Side-chain replacements in a minibinder against a Hymenobacter histidine kinase

The target is a histidine kinase from Hymenobacter, possibly a single domain of it.

Target sequence: MLEHSRTSTGERTPTDLNSLCDEYLRLAYHGLRAKDKSFNATLNTDFTADLPTVKVVGPDVGRVLLNLFNNAFYAVRQRQQQGDANYRPVVEVTTRLVNQQAVIQVRENGTGMSNTVREKVFQPFFTTKPPGEGTGLGLSLSHDIIAQGHGGSLAVESHEGQGTTFSLSLPVTSPA

Starting binder sequence: QSRARRFRREIREYGLTLRQFARLIRRALAYYPDDPFLREFLERIERGEFRDAEEAARIFARYIERRAQ

The two are predicted to dock like this:
């Protein structure tokens, strides 16, 4: 068997996470708008100016960000489709430097999750989305990329009917 | 079928390796330690039965489709 083994590292390089967040947030939003031109959401960003570059595999972390943003837009779109005329979809992305961790938070005011769903959201192959809309691979792989691949953490807070916050933490000093 | 098709596409688009696929199955076994399909499938990967993750995903996708029920 010829294994094109990924012993080739996606090499970790100094990466501007603020720029990466902005790029992938816009990519996700424009992608959804291309499929549903009636959808709009308020996008709020608050990126700390003093965030140092972080050594990451840029394409892998970009993939994680894209997955988190797509989930956020899915959640607010689902809530908008419930028909409350006063509902304003909001997705907020913040970056902070906290105790040598670069912390990215993706907060949205969508449908949220029950406690049962929240406890399973990182289970590989678990999804509440209909067939064709989810496989349970995105968040489970995202968790693996961040935790196993970068020594970071990926966490969730969510309350049904109120929305979800995903928090991604990456050490500013790369593990050896 | 449509979940299975999406699963295979995502495996391809992520460029997943067999090693990464096996790791995801090990993580799933932490939640379902006695699932005979997951355990047997992991052993098949470890024995080298598949050339790449896409081949493995084609077969694993049946499991994904059944769990969606």
């Amino acid at each position: 068997m010829l294994e094109h083994s990924r012993t080739s590292t996606g090499e970790r390089t100094p990466t501007d996470l603020n720029s990466l967040c902005d790029e992938y947030l816009r990519l996700a939003y424009h992608g959804l708008r291309a499929k549903d031109k009636s959808f709009n959401a308020t996008l709020n960003t608050d990126f700390t100016a003093d965030l140092p570059t972080v050594k990451v595999v840029g394409p892998d972390v970009g993939r994680v960000l894209l997955n988190l943003f797509n989930n956020a837009f899915y959640a607010v779109r689902q809530r908008q489709q419930q028909g409350d005329a006063n509902y304003r979809p909001v997705v907020e992305v913040t970056t902070r430097l906290v105790n040598q961790q670069a912390v990215i938070q993706v907060r949205e005011n969508g449908t949220g999750m029950s406690n049962t769903v929240r406890e399973k959201v990182f289970q590989p192959f678990f999804t509440t989305k209909p067939p064709g809309e989810g496989t349970g691979l995105g968040l489970s792989l995202s968790h693996d990329i961040i935790a196993q691949g970068h020594g970071g953490s990926l966490a969730v807070e969510s309350h049904e009917g109120q929305g979800t916050t995903f928090s991604l933490s990456l050490p500013v000093t790369s593990p050896a | 079928q449509s979940r299975a098709r999406r699963f295979r596409r995502e495996i391809r688009e992520y460029g997943l390796t067999l090693r990464q696929f096996a790791r995801l199955i090990r993580r799933a076994l932490a939640y379902y330690p006695d699932d005979p399909f997951l355990r047997e499938f992991l052993e098949r990967i470890e024995r080298g039965e598949f050339r790449d993750a896409e081949e493995a995903a084609r077969i694993f996708a049946r499991y994904i489709e059944r769990r969606a029920q």

All structures and changes in binding described here are computational predictions, and none has been checked by experiment.

Round 1. Ile11Ala shortens a side chain in the binder's first helix that rests against the target's Leu137. The modelled interaction gets much stronger, and this variant becomes the template for further replacements. Ala11 only grazes Leu137, but the binder's Tyr14 now reaches Gly138 and hydrogen-bonds to Asn67. The binder's Arg6 gains a hydrogen bond to the Glu133 backbone, while its Arg3 loses one to the Lys129 backbone. Removing the branched side chain may let the helix settle more closely.

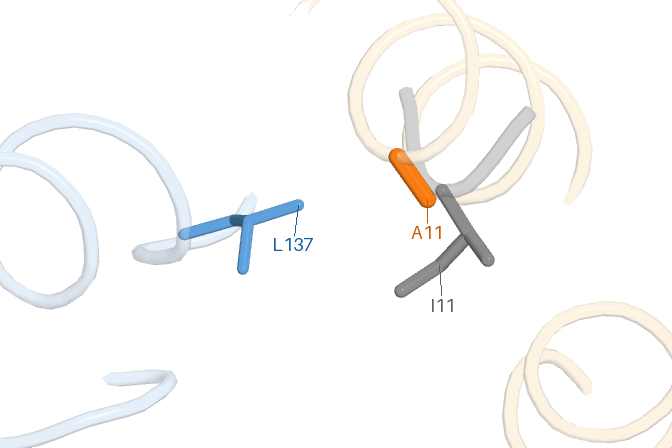
Ile11Ala beside the target's Leu137, with the old side chain in gray, the new one in orange and target residues in blue. These views use one predicted model apiece and draw its polar contacts as dashes; the text follows the consensus of the predictions, so the two can differ.

Round 2. Tyr14Met replaces a first-helix ring that lies against the target's Arg63, Asn67, Gly138 and Leu141, with hydrogen bonds to Asn67 and, through its backbone, to Arg63. The variant is a better predicted binder and becomes the template. Met14 still touches Arg63, Asn67 and Leu141 but makes neither hydrogen bond, and the bond from the binder's Arg6 to Glu133 also goes. A flexible nonpolar chain probably fits well enough to outweigh these losses.

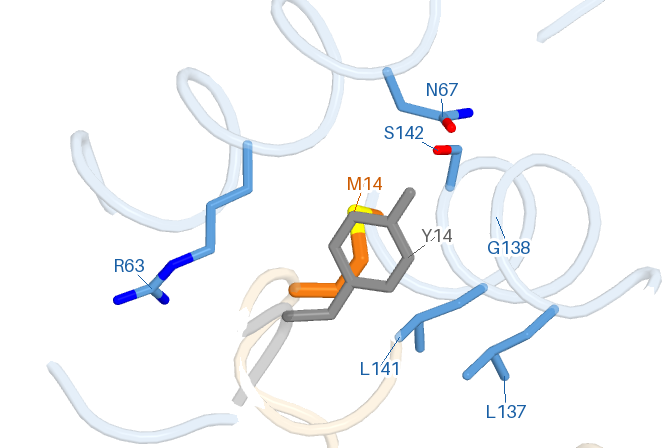
Tyr14Met among the target's Arg63, Asn67, Gly138 and Leu141.

Round 3. Leu18Phe enlarges a residue in the binder's second helix that has no lasting contact with the target. It ranks worse and is discarded. Phe18 makes no lasting contact either, so the interface contacts do not explain the result.

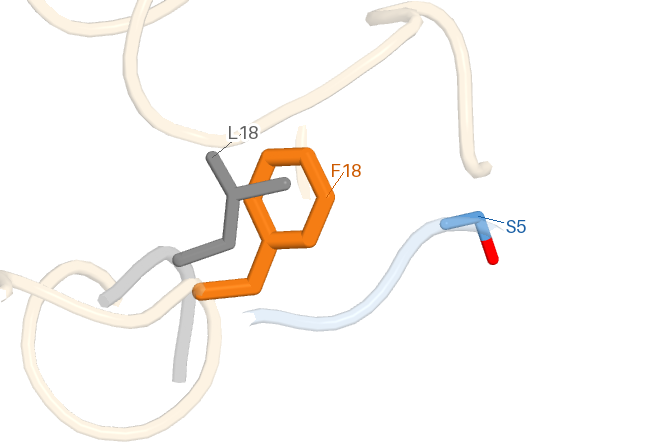
Leu18Phe, shown with the target's Ser5.

Round 4. Arg27Tyr alters a second-helix residue that leans on the target's Pro124 and hydrogen-bonds to the backbones of Phe122 and Ser140. The modelled interface deteriorates, so arginine stays. Tyr27 keeps only the Pro124 contact, although the binder's Arg3 gains a bond to the Gly134 backbone. Arginine can donate hydrogen bonds to separate carbonyls at once, a bridging role that tyrosine apparently cannot fill.

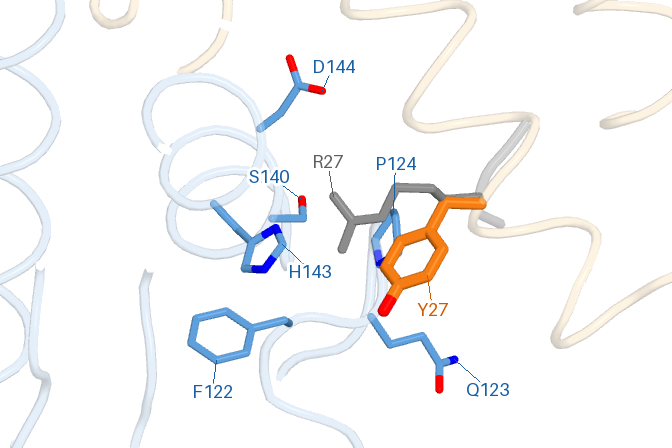
Arg27Tyr near the target's Phe122, Pro124 and Ser140.

Round 5. Arg3Val removes a charge near the start of the first helix, where arginine touches the target's Pro131. Predicted binding is essentially unchanged, and the template stands. Val3 also touches Pro131, and the binder's Arg6 regains its bond to the Glu133 backbone. A modest nonpolar contact seems sufficient here.

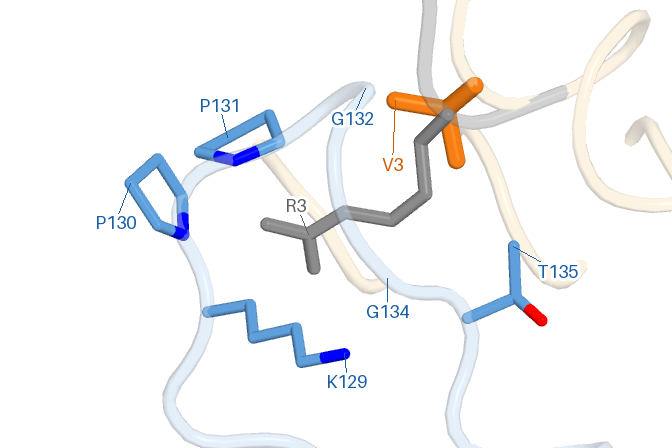
Arg3Val beside the target's Pro131 and neighboring loop residues.

Round 6. Phe7Trp enlarges a first-helix ring nestled against the target's Phe125, Thr135 and Leu137. The replacement is predicted to destabilize the complex and is not kept. Trp7 has the same partners, and the binder's Glu10 gains contact with Leu137 and a bond to the Gly138 backbone, but its Ile25 loses Phe125. The larger ring may disturb the nonpolar cluster around Phe125.

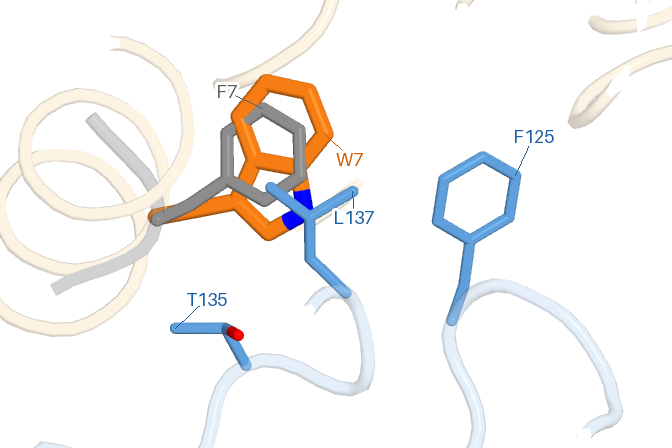
Phe7Trp against the target's Phe125, Thr135 and Leu137.

Round 7. Glu10Tyr replaces the first-helix carboxylate that hydrogen-bonds to the target's Thr135. The result is a far poorer predicted binder, and glutamate is retained. Tyr10 lies against Leu137 and Gly138 without the Thr135 bond. Elsewhere in the binder, Arg27 gains a hydrogen bond to His143, but Ile25 loses Phe125 and the Glu13 backbone loses its bond to Arg63. The ring probably both removes a polar anchor and shifts the binder.

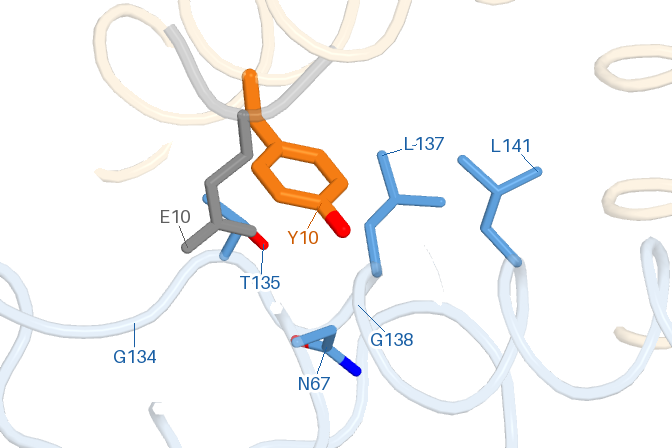
Glu10Tyr near the target's Thr135, Leu137 and Gly138.

Round 8. Met14Thr puts a short, branched residue where methionine spans the target's Arg63, Asn67 and Leu141. The modelled interaction gets weaker, and methionine remains. Thr14 packs only against Leu141. Its backbone hydrogen-bonds to Arg63, while the backbone of the binder's Glu13 stops doing so. Threonine likely lacks the reach to cover this patch.

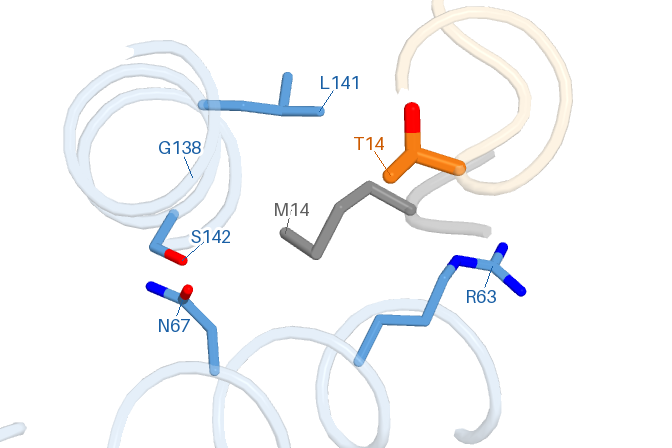
Met14Thr with the target's Arg63, Asn67 and Leu141.

Round 9. Arg6Gln changes a first-helix residue that lies along the target's Gly132, Glu133 and Thr135 and hydrogen-bonds to the Gly132 backbone. It ranks about level with the template, which is kept. Gln6 touches Gly132, Gly134 and Thr135 without that bond, suggesting that neither the bond nor the charge is essential.

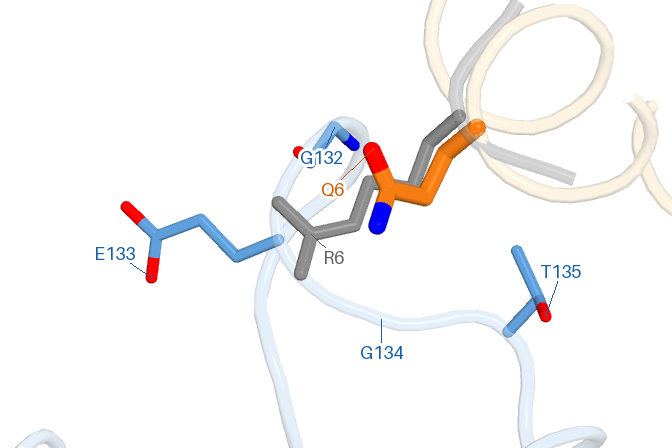
Arg6Gln along the target's loop from Gly132 to Thr135.

Round 10. Arg6Tyr offers a ring in place of the same arginine and its bond to the target's Gly132. The modelled interface neither improves nor deteriorates appreciably, and Arg6 stays. Tyr6 covers Gly132 through Thr135, while the binder's Glu10 picks up Leu137 and a bond to the Gly138 backbone. This loop appears to accept quite different side chains lying along it.

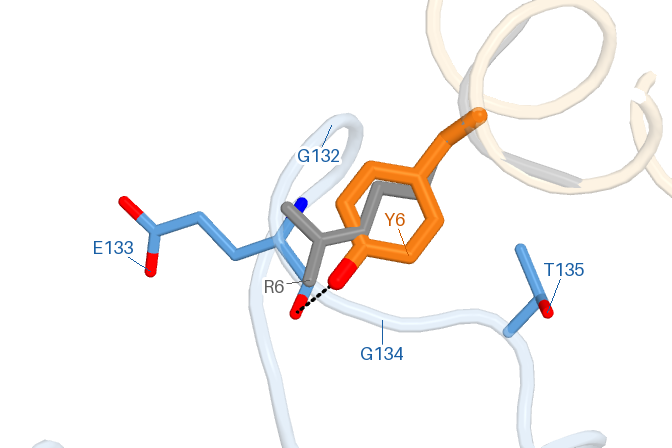
Arg6Tyr beside the target's Gly132, Glu133, Gly134 and Thr135.

Round 11. Tyr32Trp replaces a binder loop residue that hydrogen-bonds to the target's Gln123. The predicted stability of the complex hardly moves, leaving the template as it is. Trp32 rests against Gln123 without the bond. Either packing compensates or the bond contributes little.

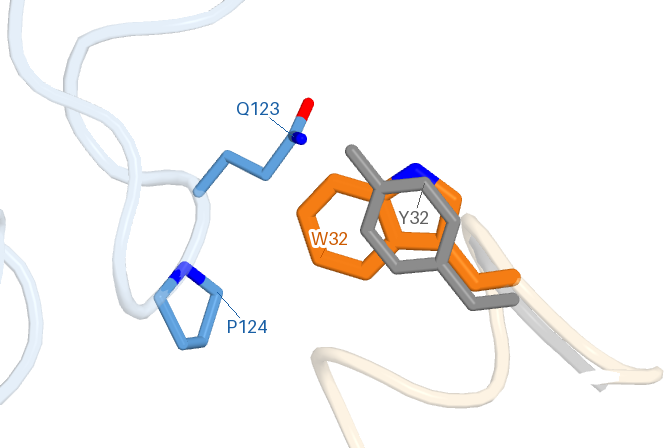
Tyr32Trp near the target's Gln123 and Pro124.

Round 12. Tyr32Ala removes that ring altogether, along with the hydroxyl available to the target's Gln123. The variant is a comparable predicted binder and is not adopted. Ala32 has no persistent target contact, though the binder's Arg3 gains a bond to the Gly134 backbone. With tryptophan and alanine both tolerated, the Gln123 bond looks dispensable.

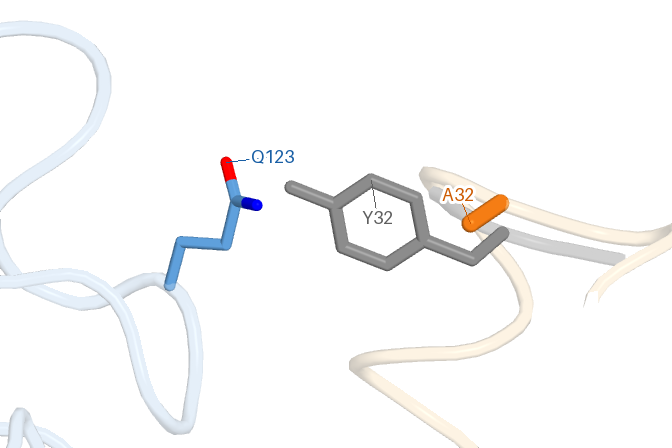
Tyr32Ala beside the target's Gln123.

Round 13. Met14Ala trims to a methyl group the side chain that meets the target's Arg63, Asn67 and Leu141. This ranks worse, so Met14 is retained. Ala14 only brushes Asp60, Arg63 and Leu141. Taken with threonine and tyrosine, the result suggests that the site favors length combined with flexibility.

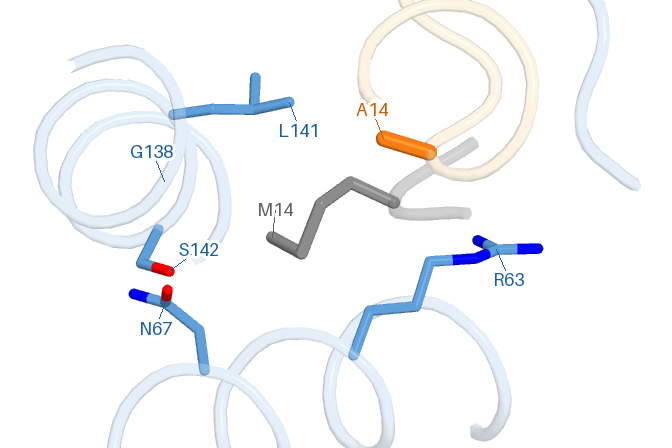
Met14Ala opposite the target's Arg63, Asn67 and Leu141.

Round 14. Tyr31Thr shrinks a second-helix residue that lies against the target's Gln123. The modelled interaction is about as strong as before, and the template is unchanged. Thr31 scarcely reaches Gln123, while the binder's Arg3 gains a bond to the Gly134 backbone. As with position 32, contact with Gln123 seems to matter little.

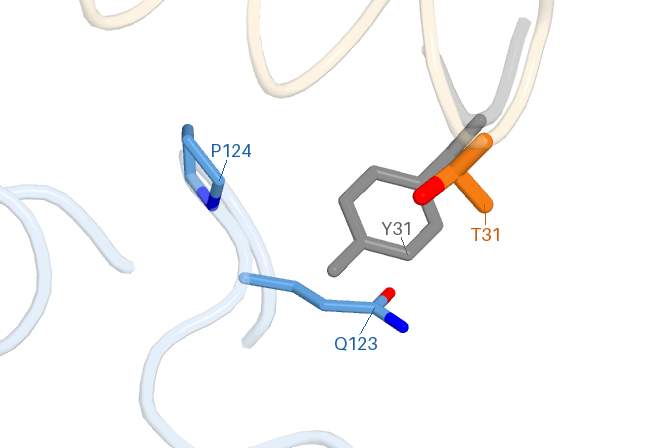
Tyr31Thr near the target's Gln123 and Pro124.

Round 15. Leu16Ala shortens a residue in the loop between the binder's first two helices, where leucine packs against the target's Leu141. The modelled interface deteriorates sharply, and leucine stays. Ala16 hardly meets Leu141; the binder's Gln20 also loses Leu141, and its Arg3 loses Pro131. The paired leucines probably form a hydrophobic anchor that positions other parts of the binder.

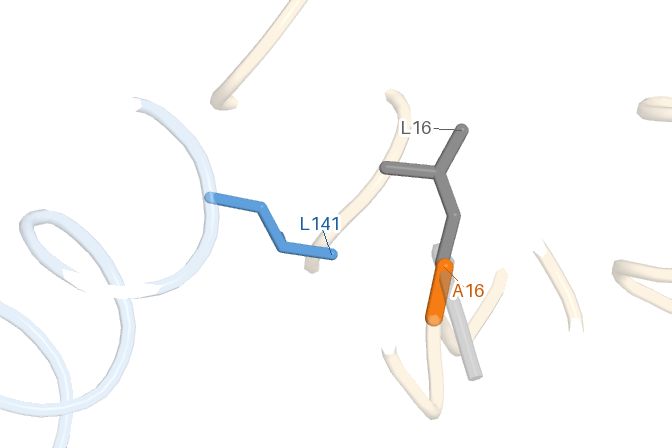
Leu16Ala facing the target's Leu141.

Round 16. Glu10Ser places a short polar side chain where glutamate hydrogen-bonds to the target's Thr135. The modelled interaction gets weaker, so the replacement is dropped. Ser10 makes only glancing contact with Thr135 and Leu137. Serine and tyrosine both forfeit the Thr135 bond, which suggests that glutamate's reach and hydrogen-bond acceptors matter together.

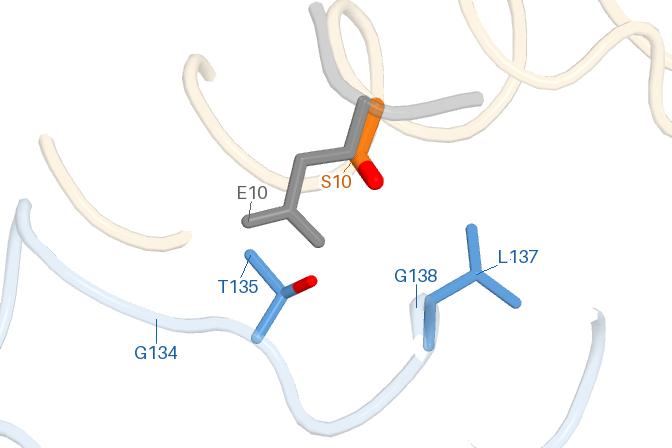
Glu10Ser near the target's Thr135 and Leu137.

Round 17. Leu16Trp introduces a large ring where the binder's leucine meets the target's Leu141. It is predicted to destabilize the complex greatly and is not kept. Trp16 still touches Leu141, and the binder's Leu24 and Tyr31 gain Leu137 and Pro124, respectively. However, its Phe7 loses Phe125 and Thr135, and its Arg3 loses Pro131. The bulk likely displaces the first helix. Since alanine also fares badly, the site appears to need an intermediate size.

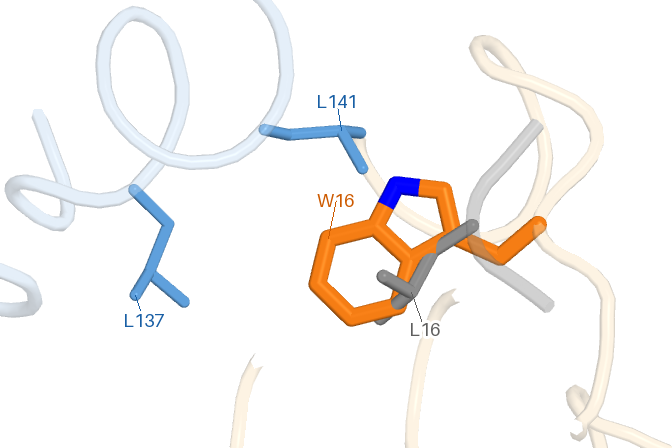
Leu16Trp with the target's Leu137 and Leu141.

The best design is the template from round 2, which carries Ile11Ala and Tyr14Met. It ranks far better than the starting binder, and its interface is predicted with confidence.

Final binder sequence: QSRARRFRREAREMGLTLRQFARLIRRALAYYPDDPFLREFLERIERGEFRDAEEAARIFARYIERRAQ

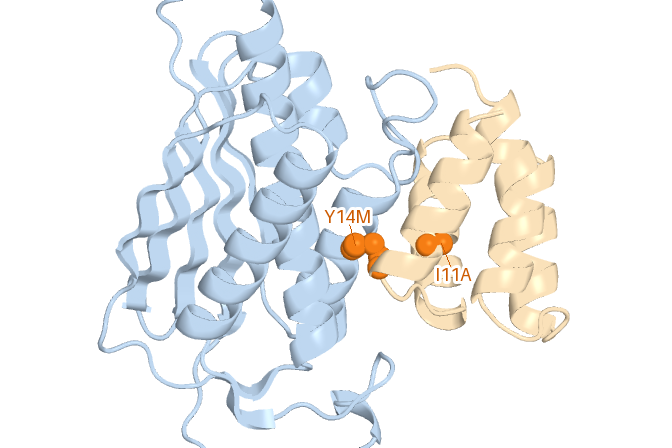
The whole final complex, with the target in pale blue, the binder in pale orange and the side chains that differ from the start as orange spheres.

The predictions favor a binder with closely sized nonpolar side chains over the target's Phe125, Leu137 and Leu141. That means leucine at binder position 16 against Leu141, phenylalanine at 7 against Phe125, Thr135 and Leu137, a small alanine at 11 beside Leu137, and a long, flexible methionine at 14 across Arg63, Asn67 and Leu141. The favored polar anchors are the binder's Glu10, bonded to Thr135, and Arg27, bonded to the Phe122 and Ser140 backbones. The model also shows the binder's Leu24 on Leu141, its Ile25, Ala28, Phe60 and Ile64 around Phe125, and a salt bridge from its Arg23 to Asp144, but no round tests these.

Binder positions 3, 6, 31 and 32 tolerate the replacements tried, with no predicted gain. The predictions argue against tryptophan at 7 or 16, short side chains at 10, 14 or 16, tyrosine in place of either polar anchor, and phenylalanine at 18.